# Substitutions in a minibinder against a deazaflavin-dependent nitroreductase family protein

The site on this deazaflavin-dependent nitroreductase family protein mixes aliphatic and aromatic side chains with hydroxyl groups and exposed backbone. A binder has to cover the nonpolar surface while compensating any polar groups that it cuts off from water.

Target sequence: MVLPRTLAKFNRSVTNRVAGLFAGRAPGFAILQHRGRKSGRLYRTPISIFHTDDVYRIAMTYGREVDWAKNICAAGEFSVETRGHVLDLTDPVVHRDPTAAWAPVVVRPWLRVLSAEYYVEARAIAR

Starting 64-residue binder: LSFEEFARILRILARIYRKYPDNPIATYIFFFMKHQFRIFLAAENDNDDDDENDEIIRRVVYGQ

Predicted complex (target, then binder):
């Protein structure tokens, strides 16, 4: 029997609450704020972000030629929305690591499946 | 990774997560890869329509 639409909507709502809880507590979930280099338009792009102390690393899961990475490197500073607040970052640098050794152990095989050979490293602005 | 390959992986992870909902690793990997699928959809469609991409994800995960 196919589930009713009401039950499907309920399951989506419950799943979104759980995902929101993990996004607010678990590493890897953030929204990148970046500005187009030509258009000047403000974009909000979902990203995967991890950190150690004040060093933050963002997976480039759609290759090295993604527009958001070019935009933040051109700007030199950028912001991410994570855990219900805005984090300011500076000095973005693209690195290549095909093994995904830069990332937490549990996600490394999945980054390899995604062919995520590059990441952006940046530092949090102290304030 | 193509759309069909990604959707197939995500459906497998969703099945594992539903079978073992108390396993914290299965839960984290499913939601991590669902988030990656959202990133993939945003890049592949060259759009930021979160409602349309959320509907695609819902159909991949729940609408089979």
């Amino acid at each position: 029997m196919v589930l009713p639409r009401t039950l499907a909507k309920f399951n989506r709502s419950v799943t979104n609450r759980v995902a929101g809880l993990f996004a607010g507590r678990a590493p890897g979930f953030a929204i990148l704020q970046h500005r187009g280099r030509k258009s000047g338009r403000l974009y909000r792009t979902p990203i995967s972000i991890f950190h150690t102390d004040d060093v933050y690393r963002i997976a480039m899961t759609y290759g090295r030629e993604v527009d958001w990475a070019k935009n933040i490197c051109a700007a030199g500073e950028f912001s991410v929305e994570t855990r219900g607040h805005v984090l300011d970052l500076t000095d973005p640098v693209v690195h290549r690591d095909p093994t995904a050794a830069w990332a937490p152990v549990v996600v490394r095989p999945w980054l390899r499946v995604l062919s995520a050979e590059y990441y952006v490293e940046a530092r949090a602005i102290a304030r | 990774l193509s759309f069909e390959e990604f959707a197939r992986i995500l459906r497998i992870l969703a099945r594992i997560y539903r079978k073992y909902p108390d396993n914290p690793i299965a839960t984290y990997i499913f939601f991590f890869m669902k988030h990656q699928f959202r990133i993939f959809l945003a890049a592949e469609n060259d759009n930021d329509d979160d409602d349309e991409n959320d509907e695609i994800i819902r159909r991949v995960v729940y609408g089979q």

All structures and binding effects described here are computed, and none is measured.

The starting binder docks mainly through its second helix. Binder Y28, I29, F32 and M33 cover a hydrophobic patch that includes target V106, V107, W110 and L114. Further along, binder H35 and Q36 hydrogen-bond to the target I47 backbone and S48, respectively, and binder F40 and A43 rest against target Y62. Each trial modifies the parent sequence, meaning the best design up to that point, and is compared with it.

## Trial 1: E5R/K34A/E44A

Predicted binding is essentially unchanged by E5R/K34A/E44A, and the parent sequence stays. Binder K34 only grazes target T15, and neither glutamate has a steady partner. The pose shifts and binder Y28 reaches target P27, but none of the new side chains engages the target.

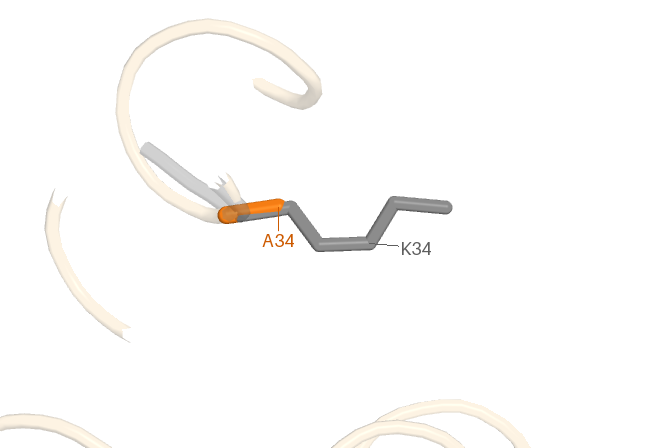
K34A, with the old binder overlaid on the new pose, the old side chain gray and the new one orange; target residues, blue in other close-ups, are too distant to appear. Throughout, dashed lines are the polar contacts of just the one model drawn; the discussion ignores those that don't recur across predictions.

## Trial 2: I25V/H35F/Q36W/D48Y

With I25V/H35F/Q36W/D48Y, predicted binding is weaker, and the set is dropped. The variant cannot be placed reliably on the target, so its contacts are unknown. In the parent sequence, binder I25 and D48 are marginal, whereas H35 and Q36 hydrogen-bond to the target strand at I47 and S48. Bulky aromatic rings plausibly forfeit those bonds and crowd the strand.

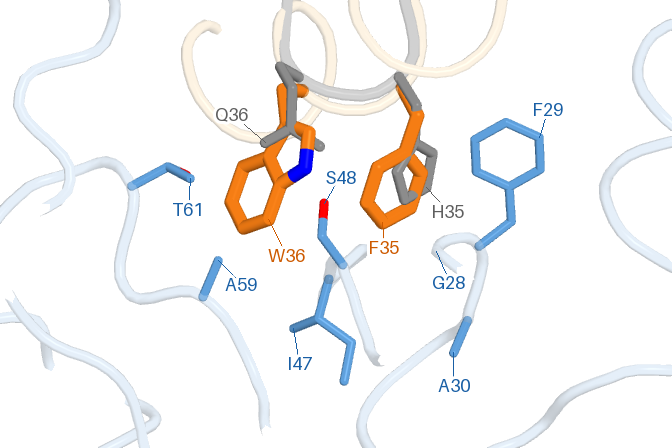
Q36W and H35F overlaid on the earlier pose, with target residues including F29, I47, S48 and T61.

## Trial 3: Q36E/A42I/A43E

Q36E/A42I/A43E gives stronger predicted binding and is carried forward. In a shifted pose, binder E36 keeps the bond to target S48, adds one to target T61, and makes a backbone hydrogen bond with target Y62. A carboxylate accepts hydrogen bonds through both oxygens, which may suit the two hydroxyls better than an amide does. Binder I42 reaches target P46, which alanine did not, while binder E43 retains contact with target Y62. Any of the three may contribute.

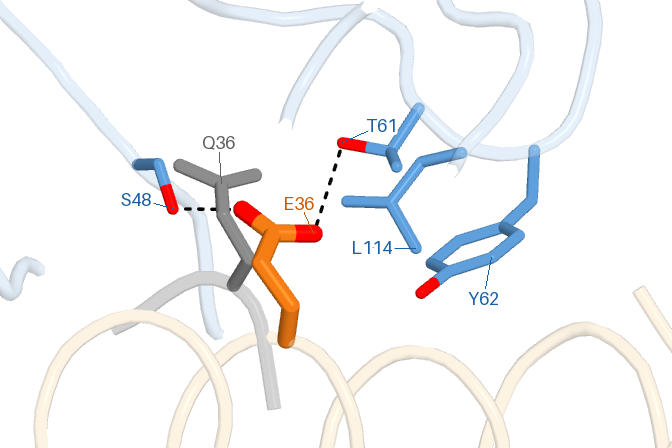
Q36E with target S48, T61, Y62 and L114.

## Trial 4: S2T/I12G/Y62N

The binder substitutions S2T/I12G/Y62N leave predicted binding about the same and are not kept. None of these positions contacts the target steadily, before or after. A new contact between binder F31 and target F10 brings no evident benefit.

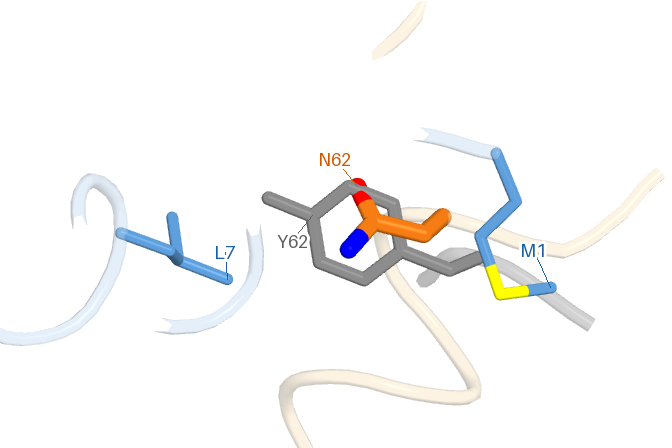
Binder Y62N with target M1 and L7.

## Trial 5: L1M/E44A/Y62N

Predicted binding is stronger for L1M/E44A/Y62N, which becomes the parent sequence. Binder L1 only brushes target V113 and L114, whereas M1 settles against both, perhaps because its longer, flexible side chain reaches further. Binder position 44 still meets target Y62, and binder N62 lightly touches target A8 and N11. The latter two substitutions each appeared in a neutral trial, making methionine the likeliest contributor, though it is not tested alone.

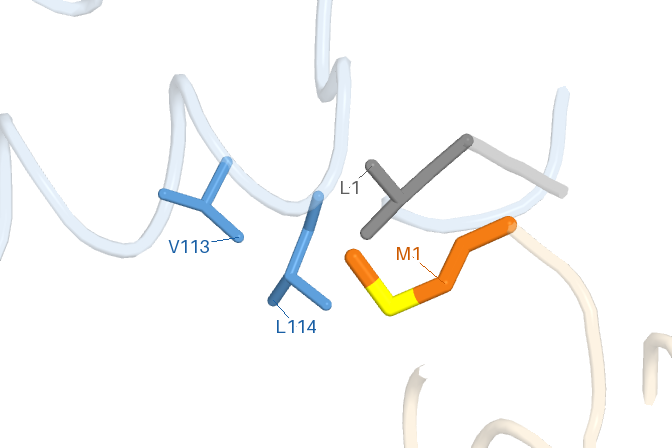
L1M with target V113 and L114.

## Trial 6: N47L/N53I

The pair N47L/N53I makes predicted binding stronger, and both are retained. Binder position 47 lies in a loop and position 53 in the third helix. Neither has a steady target contact in either design, so the contacts do not explain the gain.

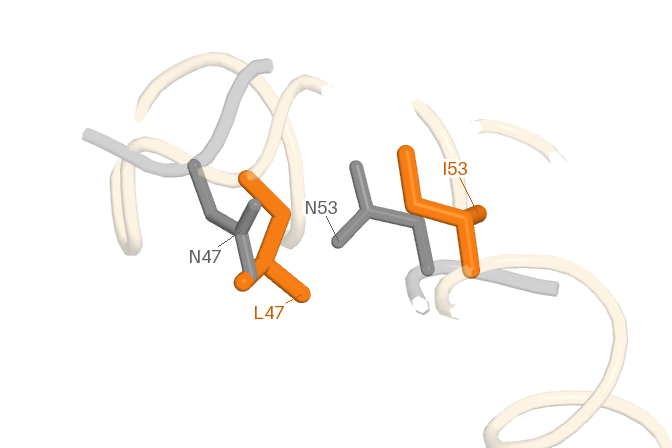
N47L and N53I, with no target residue near enough to draw.

## Trial 7: L13V/F40Y/E43L/A44Y

After L13V/F40Y/E43L/A44Y, predicted binding is much weaker, and the variant is discarded. Binder V13 still meets target W110, and binder Y40 still meets target Y62. Binder L43, however, leaves that tyrosine and just reaches target T45, while binder Y44 lies against target Y62 and bonds to its backbone. The pose shifts, suggesting that the added bulk displaces a better arrangement despite the new hydrogen bond.

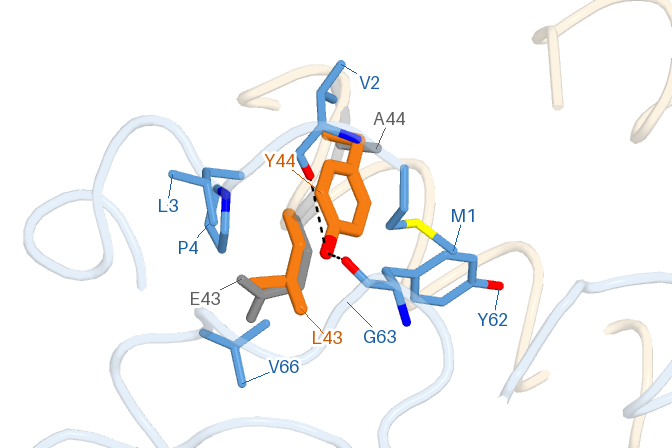
A44Y and E43L, with the old binder overlaid on the new pose and target residues including Y62, G63 and V66.

## Trial 8: M1L/E43A

The reversions M1L/E43A yield weaker predicted binding, so the parent sequence stands. Leucine at the binder's N-terminus again only skims target V113 and L114. Binder A43 still touches target Y62, but binder E36 loses its backbone hydrogen bond to that residue. Either loss could account for the decline.

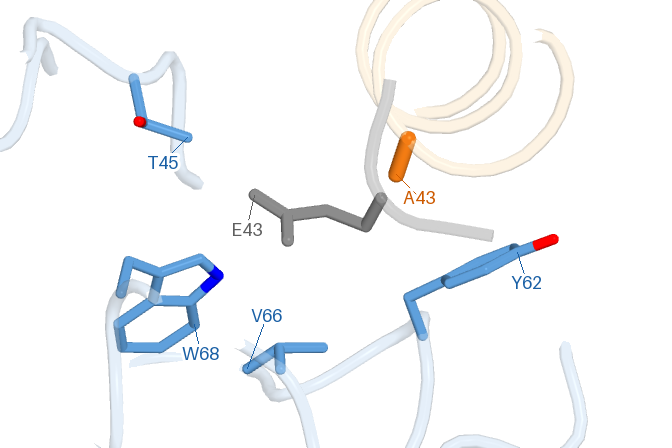
E43A with target T45, Y62, V66 and W68.

## Trial 9: E5R/D51A

With E5R/D51A, predicted binding is stronger, and both substitutions enter the parent sequence. Binder R5, in the first helix, gains a glancing contact with target V113, while binder position 51 has no steady partner either way. These contacts explain little, and E5R was also part of the neutral first trial.

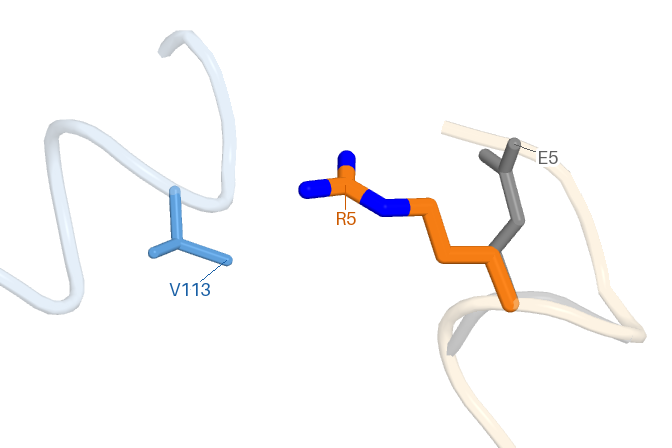
E5R near target V113, with the old binder overlaid on the new pose.

## Trial 10: P24G/I25Y/K34A/D46G

P24G/I25Y/K34A/D46G produces stronger predicted binding, and all four are kept. Near the start of the second helix, binder I25 scarcely reaches target V106. Y25 lies against it and hydrogen-bonds to target W110, a pairing that suits a ring carrying a hydroxyl. Binder G24, A34 and G46 make no steady contacts.

As the pose shifts, binder Y28 and I29 release target V106. Binder F32 gains target F50, and binder E36 and E43 gain hydrogen bonds to target Y62 and W68, respectively. The benefit may therefore come from reseating the whole helix.

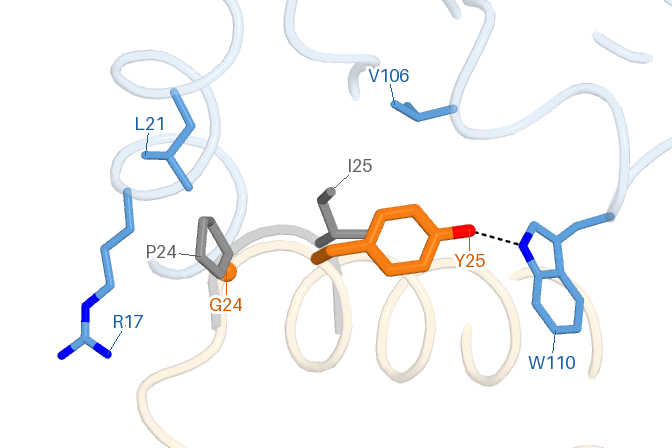
I25Y and P24G with target R17, L21, V106 and W110.

## Trial 11: F6Y/I39M/A51R

Predicted binding is far weaker with F6Y/I39M/A51R, which is not adopted. Binder Y6 keeps the contact with target L114, and binder R51 has none. In the second helix, M39 trades target I47 for T45. The pose shifts and contacts form elsewhere, but the three just gained by binder F32, E36 and E43 disappear. Branched isoleucine may hold the helix against the target strand better than methionine does, although the other substitutions could share responsibility.

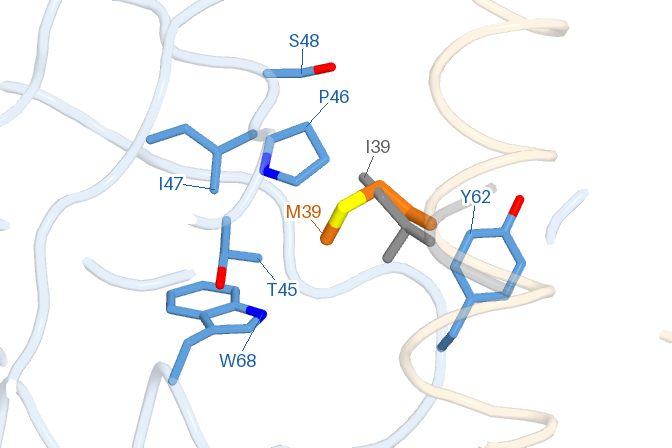
I39M with target T45, P46, I47, S48, Y62 and W68.

## Trial 12: F32W/E36I/A44V

F32W/E36I/A44V leads to weaker predicted binding and is set aside. Binder W32 touches more of the target than phenylalanine does and bonds to target S48, while binder V44 makes fuller contact with target Y62. Binder I36, however, cannot make the side-chain hydrogen bonds to target S48, T61 and Y62. The extra packing apparently fails to compensate for that polar network.

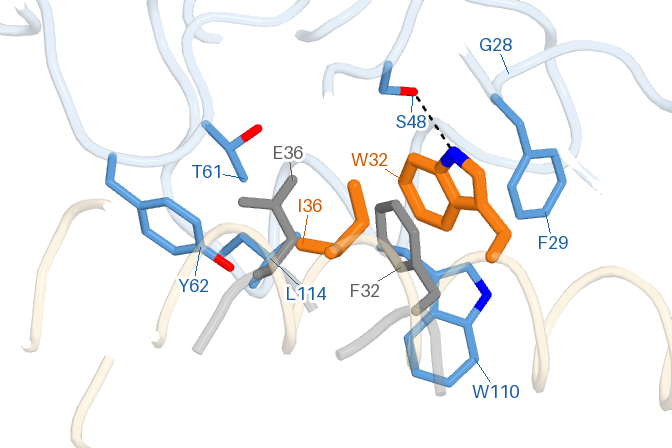
F32W and E36I with target residues including F29, S48, T61, Y62 and W110.

## Trial 13: T27S/E36Q

For T27S/E36Q, predicted binding is weaker, and the parent sequence is unchanged. Binder S27 adds only a faint contact with target L3. Binder Q36 keeps the bond to target S48 and the backbone bond, but loses the side-chain bonds to target T61 and Y62. Binder Y25 and E43 also lose their hydrogen bonds. Since glutamine and glutamate are similar in size, the result points to the carboxylate itself.

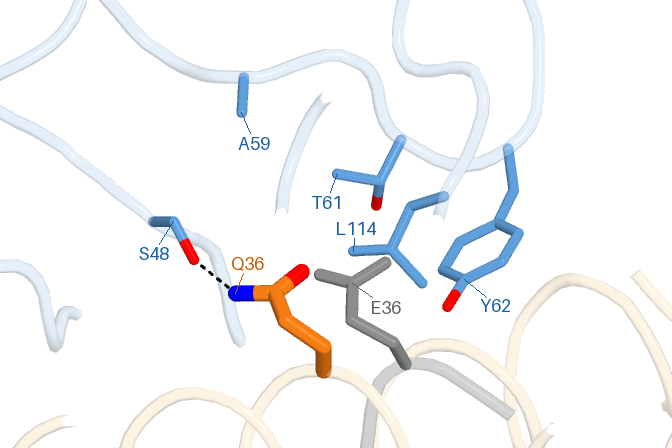
E36Q with target S48, A59, T61, Y62 and L114.

## Trial 14: G24P/E43A/I53D

G24P/E43A/I53D makes predicted binding much weaker and is rejected. Binder A43 still rests on target Y62 but cannot accept a hydrogen bond from target W68. The pose shifts, breaking the bonds from binder Y25 to target W110 and from the binder E36 side chain to target Y62. Binder positions 24 and 53 have no steady contacts, so any effect there is presumably indirect.

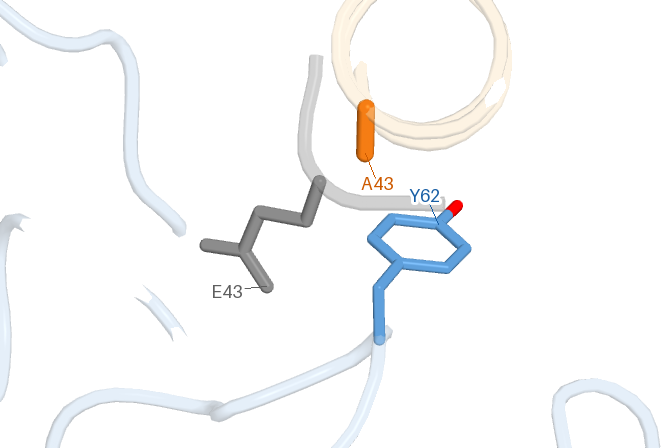
E43A near target Y62, with the old binder overlaid on the new pose.

## Trial 15: I9V/I42L

Predicted binding is weaker after I9V/I42L, and neither is kept. Shortening binder I9 removes a light contact with target V113. Binder L42 still covers target P46, but the neighbouring binder E43 no longer lies against target Y62. The changes are subtle and only tentatively implicate side-chain shape.

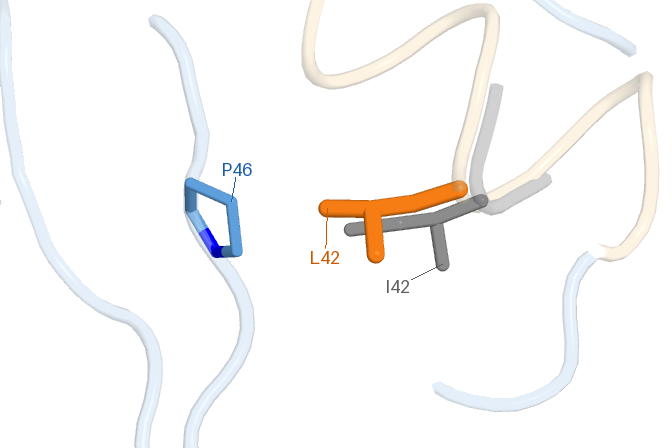
I42L with target P46.

## Trial 16: G24P/E36Q/E43A

Restoring three starting residues, G24P/E36Q/E43A, gives far weaker predicted binding, and the parent sequence is retained. Binder Q36 now hydrogen-bonds only to target S48, and binder A43 lacks the bond to target W68. Binder Y25 loses its bond to target W110, and binder H35 and I39 lose some packing. This agrees with the earlier trials that remove either glutamate, though proline may also contribute.

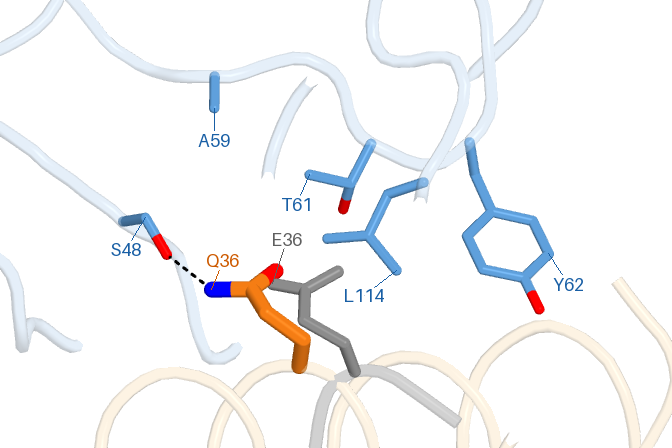
E36Q shown beside target S48, A59, T61, Y62 and L114.

## The resulting design

The best design is the one from trial 10, with much stronger predicted binding than the start. It combines the substitutions of trials 3, 5, 6, 9 and 10.

Final sequence: MSFERFARILRILARIYRKYPDNGYATYIFFFMAHEFRIFLIEANGLDDDAEIDEIIRRVVNGQ

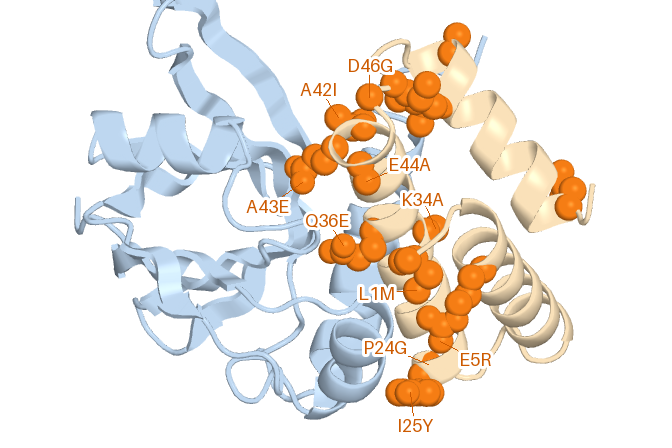
The final complex, with the target pale blue, the binder pale orange and side chains that differ from the start as orange spheres.

## What the predictions favor

The predictions favor a helix that combines broad hydrophobic packing with well-placed hydrogen bonds. Binder Y28, F31 and F32 supply aromatic rings around target F29. Nonpolar binder M1, F6, L13, I29 and M33 cover the target helix bearing W110 and L114, and binder Y25 adds both a ring and a hydrogen bond there. Along the target strand, binder H35 bonds to the backbone, and binder R38, I39 and I42 cover target P46.

The most consistent preference is for glutamate at binder position 36, facing target S48, T61 and Y62, and at binder position 43, facing target W68. Nearby, binder F40 lies against target Y62, and the favored design has a small residue at position 44.

Every trial changes several residues, so single-position preferences remain inferences. With that limit, the predictions argue against replacing either glutamate, placing large hydrophobic rings at binder positions 35 and 36 or tyrosine at 44, restoring proline at 24, or exchanging the isoleucines at 39 and 42. Added contacts are disfavored when they come at the cost of the central hydrogen bonds.